Target, antibiotic biosynthesis monooxygenase from bacteria: MHEGKVHVVALFVAAPGKENELAELLESLVEPTRREAGCIRYDLLRGLPGEAGDFAFVEEWENEATLDAHSRSAHLQAVIPKVVPLLGAPANVARYRQIR

Starting minibinder: GPFSSAEYRATMQRLQEHFVFLLAARARLARGPDRRLRRRFRRTRRRAQRVLRRAIRAEPENQIFRALAAHANRLA

All structures and binding outcomes here are computed, not measured.

## Step 1

Do Y8F and E59N together leave predicted binding unchanged?

Result: No, predicted binding falls sharply. In the starting binder, Tyr8 on helix 1 rests against the target's Ser71 and Arg72, while loop residue Glu59 forms a salt bridge with Arg72. The edits remove a hydroxyl and a charge, and the variant cannot be placed reliably. Either loss could be responsible.

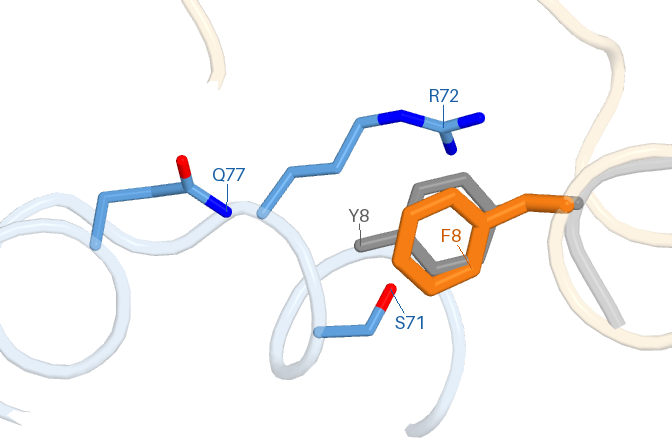
Y8F overlaid on the earlier pose near target Ser71, Arg72 and Gln77, with the old side chain gray, the new one orange and target residues blue. Each close-up shows one of several predicted models, with close polar atoms joined by dashes; the text counts only contacts that most of the models share.

## Step 2

Compared with the running best, does E59S with L68Y improve predicted binding?

Result: No, it declines steeply. Ser59 loses the salt bridge to target Arg72. On binder helix 3, Tyr68 keeps leucine's contact with target Val84, reaches Pro90 and hydrogen-bonds to the Ala91 backbone. These additions come in a different pose and do not rescue the pair.

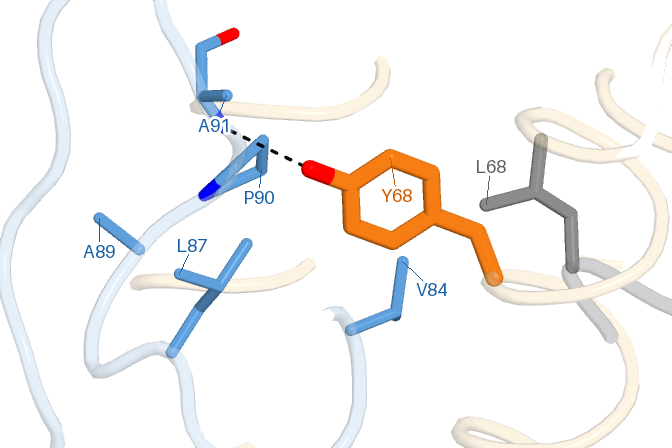
L68Y with target Val84, Pro90 and Ala91.

## Step 3

Is the S4Y, Y8E variant predicted to hold the target more tightly?

Result: Seemingly not; its modelled grip loosens greatly. The binder's loop residue Ser4 only grazes target Arg72, whereas Tyr8 lies against Ser71 and Arg72. No dependable pose emerges for the variant. Losing the Tyr8 ring may be costly, but so may the new bulk at position 4.

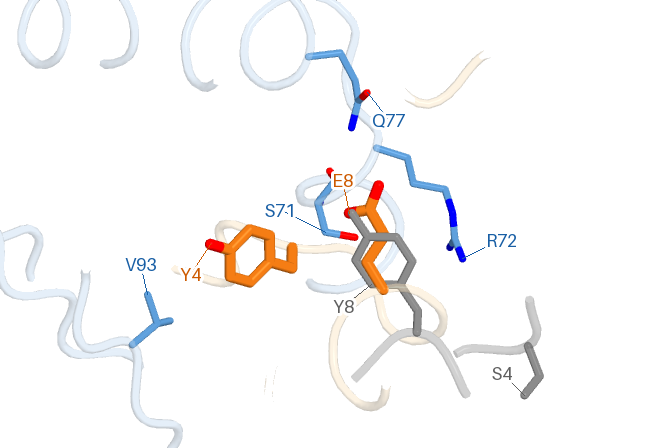
S4Y and Y8E overlaid on the earlier pose near target Ser71, Arg72 and Gln77.

## Step 4

Is R9H expected to leave the target bound more firmly than the running best does?

Result: Yes, more firmly in the prediction. Arg9 on binder helix 1 forms salt bridges with target Glu64 and Asp68, but also presses against the positively charged Arg95. Histidine gives up the bridges, stays against Arg95 and hydrogen-bonds to it. Relieving repulsion with a mostly neutral side chain apparently outweighs the lost bridges. R9H is carried forward.

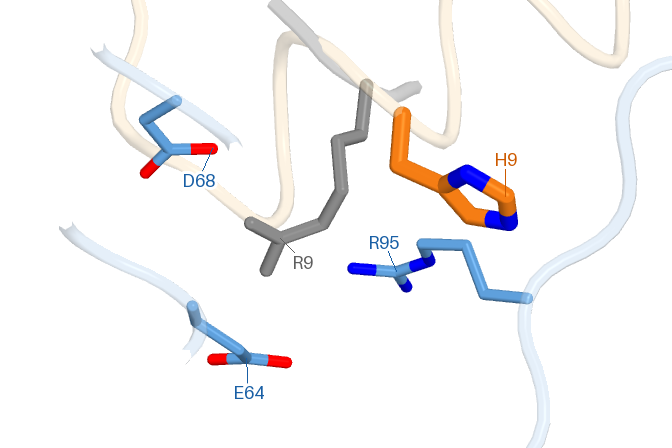
R9H with target Glu64, Asp68 and Arg95.

## Step 5

Do E59M and I64Y make the modelled binder less effective?

Result: Yes, predicted binding is far weaker. Methionine cannot replace the binder's Glu59 salt bridge, and tyrosine is much larger than Ile64, which nestles from helix 3 against target Leu76, Gln77 and Ile80. The pose becomes uncertain, and the two effects cannot be separated.

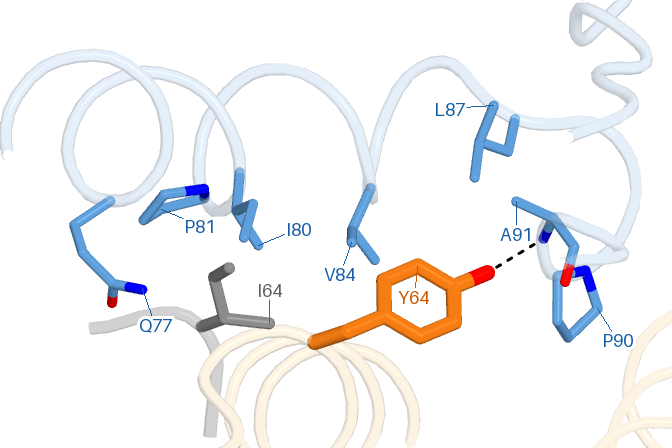
I64Y with target Gln77, Ile80, Pro81 and Val84.

## Step 6

Could F19W give the binder a tighter predicted hold?

Result: No, a much looser one. Phe19 on binder helix 1 sits against Pro90 in a target loop, and tryptophan does too. Aromatic rings generally suit proline, so the contacts do not explain the loss; the larger ring may simply fit less well.

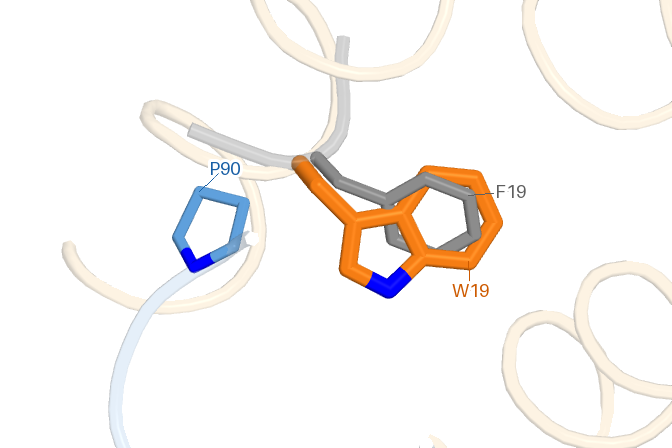
F19W with target Pro90.

## Step 7

Do L23I and E59K leave predicted binding unchanged?

Result: No, it drops heavily. Leu23 on binder helix 1 covers target Ala89 and Pro90, and isoleucine moves its branch closer to the backbone. Lys59 reverses the charge that paired with target Arg72. The model finds no trustworthy pose; repulsion is plausible, though neither edit is tested alone.

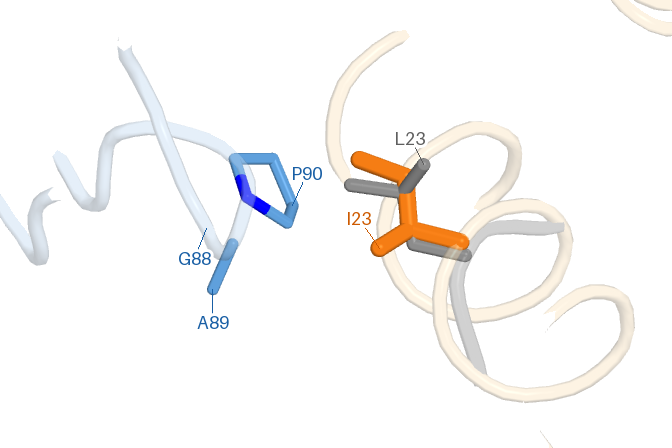
L23I overlaid on the earlier pose near target Gly88, Ala89 and Pro90.

## Step 8

Against the running best, does N62Y improve predicted binding?

Result: No, it declines greatly. The binder's loop residue Asn62 only brushes target Gln77. Tyrosine reaches Ser71 and Arg72 and hydrogen-bonds to Ser71, but binder Tyr8 loses both residues, and binder Ile64 loses Gln77. The new ring seems to displace a useful one, and added helix 3 contacts with target Pro81 and Val84 do not compensate.

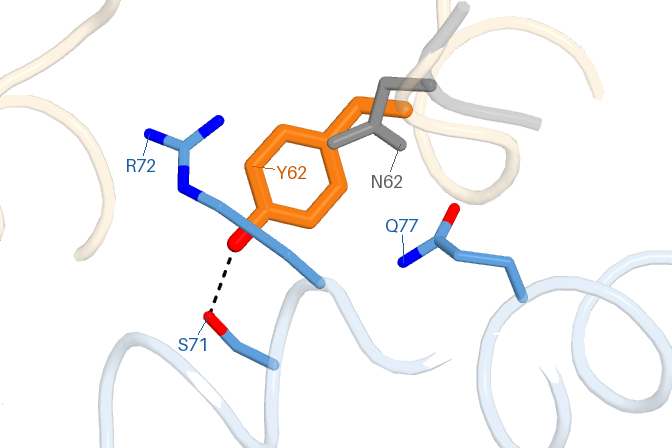
N62Y with target Ser71, Arg72 and Gln77.

## Step 9

Does the modelled E59Y variant hold the target more tightly?

Result: Seemingly not; its predicted grip is far looser. Tyrosine removes the negative charge that binder Glu59 offers target Arg72, and the complex can no longer be modelled with confidence. This single edit suggests that losing Glu59 could also account for the earlier paired losses involving it.

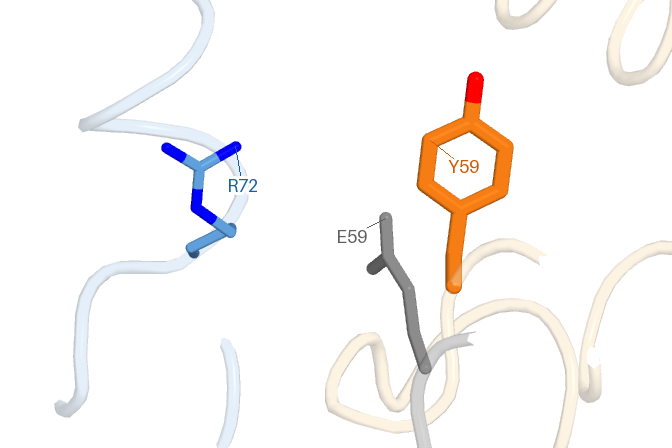
E59Y with target Arg72.

## Step 10

Are F3L and L23Y expected to leave the target bound more firmly?

Result: Yes, more firmly in the model. Leu3, in a binder loop, keeps phenylalanine's hydrogen bond to target Arg72, which uses the binder's backbone. Tyr23 retains target Ala89 and Pro90 and extends to Gly88, while binder Gln16 gains a hydrogen bond to the target's Val93 backbone. A broad ring plausibly suits this loop of small residues, although this step cannot divide the credit. Both edits join R9H in the running best.

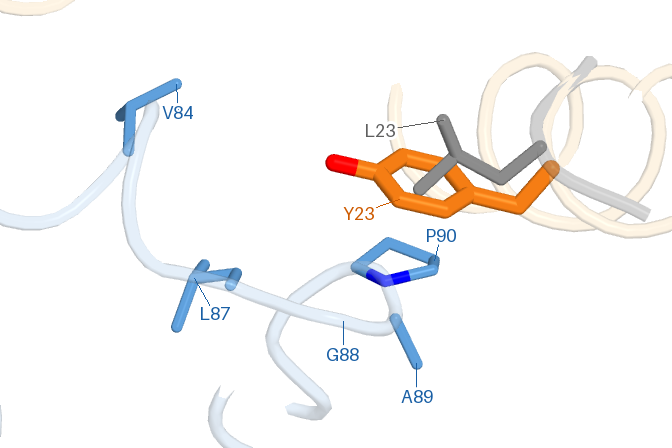
L23Y with target Gly88, Ala89 and Pro90.

## Step 11

Do H9R and F19M make the binder less effective in the prediction?

Result: Yes, modelled binding weakens. Arg9 regains a salt bridge to target Glu64 but trades the hydrogen bond with Arg95 for like-charge proximity. Met19 still touches target Pro90, and binder Gln16 loses its bond to Val93. The decline agrees with step 4, though methionine may contribute.

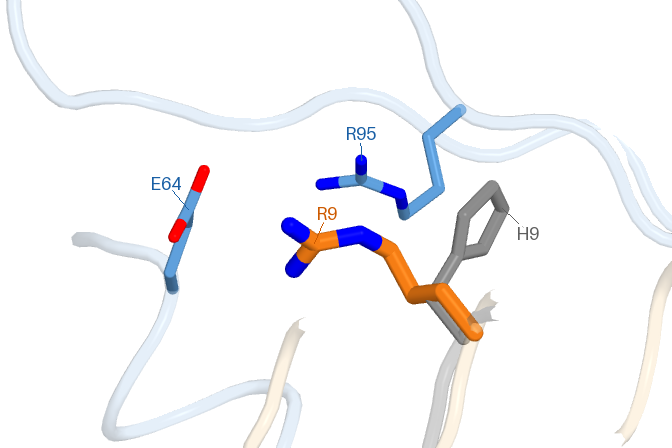
H9R with target Glu64 and Arg95.

## Step 12

Could N62D give the binder a tighter predicted hold?

Result: No, a looser one. Aspartate turns the binder's faint contact with target Gln77 into a hydrogen bond, and binder Ser5 settles against target Asp68. These gains leave the decline unexplained: an extra hydrogen bond does not guarantee a better design.

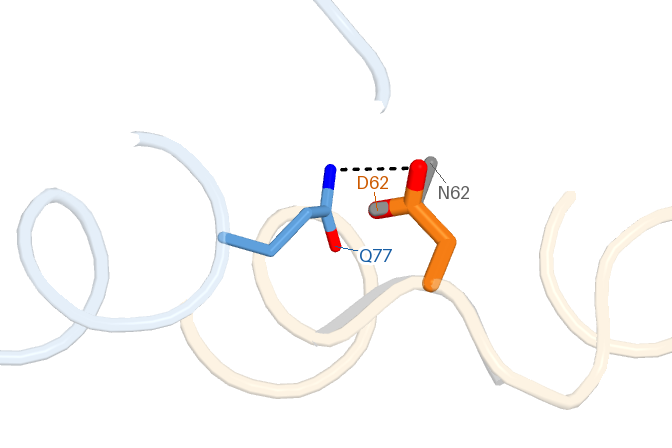
N62D with target Gln77.

## Step 13

Does A70E leave predicted binding unchanged?

Result: Yes, essentially unchanged. Position 70 on binder helix 3 makes no consistent target contact as either alanine or glutamate, which probably explains why the charge is tolerated. The edit is not kept.

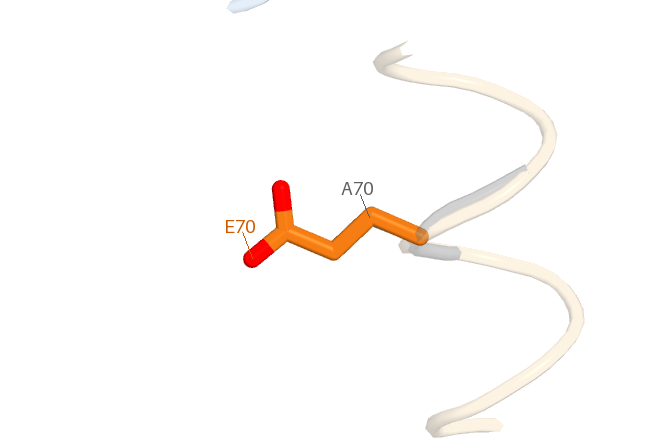
A70E, with no target residue close enough to draw.

## Step 14

Compared with the running best, does S5D with A70E improve predicted binding?

Result: No, it is on a par. Ser5 on binder helix 1 hydrogen-bonds to target Asp68. Aspartate instead places like charges together there, but forms a salt bridge with Arg72. Binder Tyr8 loses target Ser71, and His9 loses its hydrogen bond to Arg95. With Glu70 still out of contact, the gains and losses appear to cancel. Neither edit is kept.

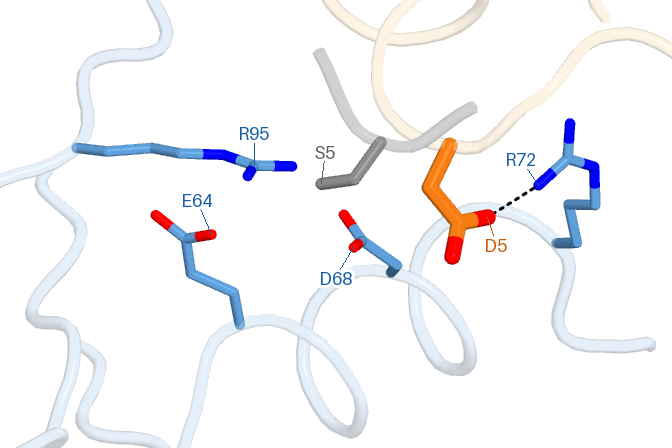
S5D with target Asp68 and Arg72.

## Step 15

Is the S5D, Y23L variant predicted to hold the target more tightly?

Result: Seemingly not; its modelled grip loosens sharply. Asp5 brings the same exchanges as in step 14. Leu23 keeps target Ala89 and Pro90 but gives up Gly88, and binder Ile64 swaps target Leu76 for Pro81. Since S5D was tolerated alongside A70E, losing Tyr23 is the likelier cause, which supports its role in step 10.

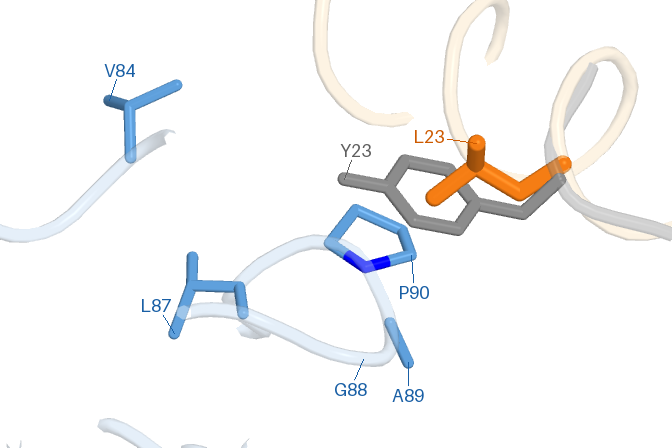
Y23L with target Gly88, Ala89 and Pro90.

## Step 16

Are F19Y and A67V expected to leave the target bound more firmly?

Result: No, much less firmly in the prediction. Tyr19 maintains the binder's contact with target Pro90. On helix 3, Val67 keeps alanine's contact with target Pro81 and adds Val84. The contacts give no clear reason for the loss. Either enlargement could disturb the fit, and valine also favors helices less than alanine does.

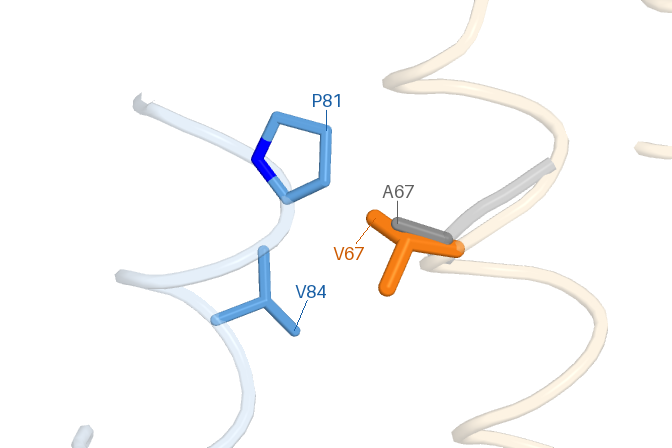
A67V with target Pro81 and Val84.

## Step 17

Does E59L make the modelled binder less effective?

Result: Yes, predicted binding is much weaker. Leucine cannot form binder Glu59's salt bridge with target Arg72, and the binder's placement becomes unreliable. Every replacement tried here removes the negative charge and accompanies a large loss, pointing to this bridge as an anchor.

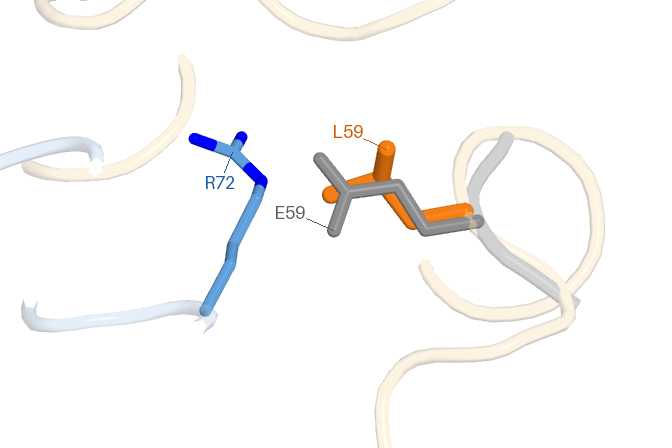
E59L overlaid on the earlier pose near target Arg72.

## Step 18

Could L3I and N62F give the binder a tighter predicted hold?

Result: No, a looser one. Ile3 loses the backbone hydrogen bond to target Arg72 and only skims it. Phe62 takes over target Ser71 and Arg72 from binder Tyr8, echoing step 8. Binder Gln16 loses its bond to Val93, although it and Gln63 gain other contacts. Competition between the rings may matter, but so may the edit at position 3.

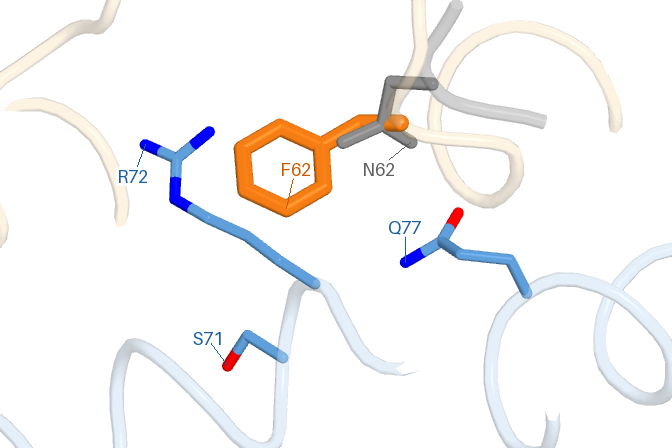
N62F with target Ser71, Arg72 and Gln77.

## Step 19

Does A69L leave predicted binding unchanged?

Result: Yes, about the same. Neither alanine nor leucine at this binder helix 3 position engages the target consistently, so the added bulk probably has nothing to grip. The edit is not kept.

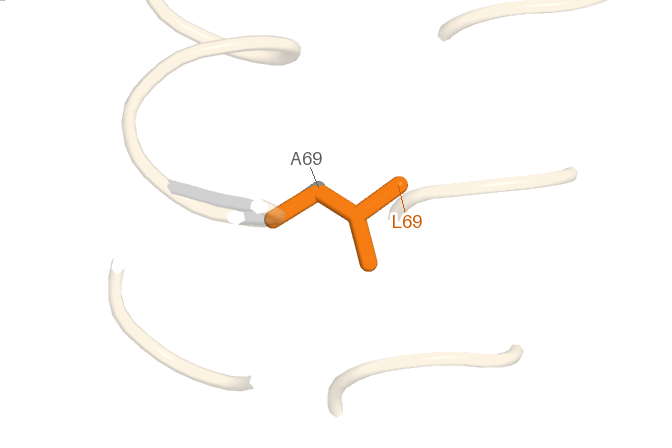
A69L, with no target residue near enough to draw.

## The final design

The overall best, from step 10, carries F3L, R9H and L23Y. It is predicted to bind far better than the starting design, with a confidently modelled interface.

Final sequence: GPLSSAEYHATMQRLQEHFVFLYAARARLARGPDRRLRRRFRRTRRRAQRVLRRAIRAEPENQIFRALAAHANRLA

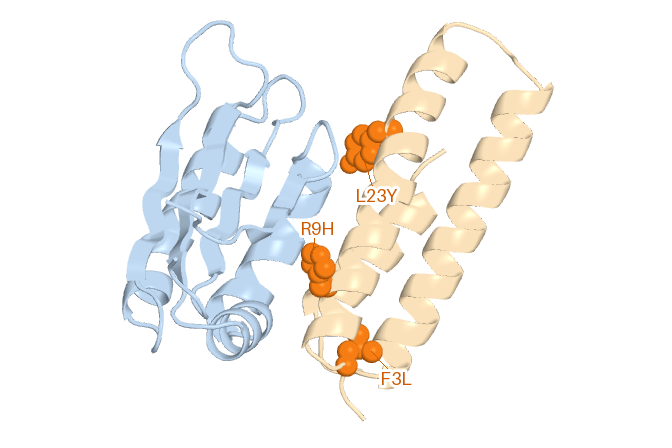
The final complex, with the target pale blue, the binder pale orange and side chains that differ from the start as orange spheres.

## What this target wants

At the target's Arg72, the predictions favor a negative partner, binder Glu59, accompanied by the Tyr8 ring across Ser71 and Arg72 and a backbone hydrogen bond from Leu3. Beside target Arg95, they favor a mostly neutral hydrogen-bonding residue, His9, over arginine.

Along the target's Gly88 to Pro90 loop, they favor broad coverage by binder Tyr23, with Phe19 and Val20 against Pro90. Nearby, binder Gln16 bonds to the backbone of target Val93. On helix 3, the binder's nonpolar Ile64, Ala67 and Leu68, together with His71, meet the largely hydrophobic target surface from Leu76 to Val84, though no single edit tests them.

The predictions argue against removing the charge at binder position 59, enlarging Phe19 to tryptophan, or replacing Asn62 with aspartate or with a ring that competes with Tyr8. The edits tried at binder positions 69 and 70, which lack consistent target contact, make little predicted difference.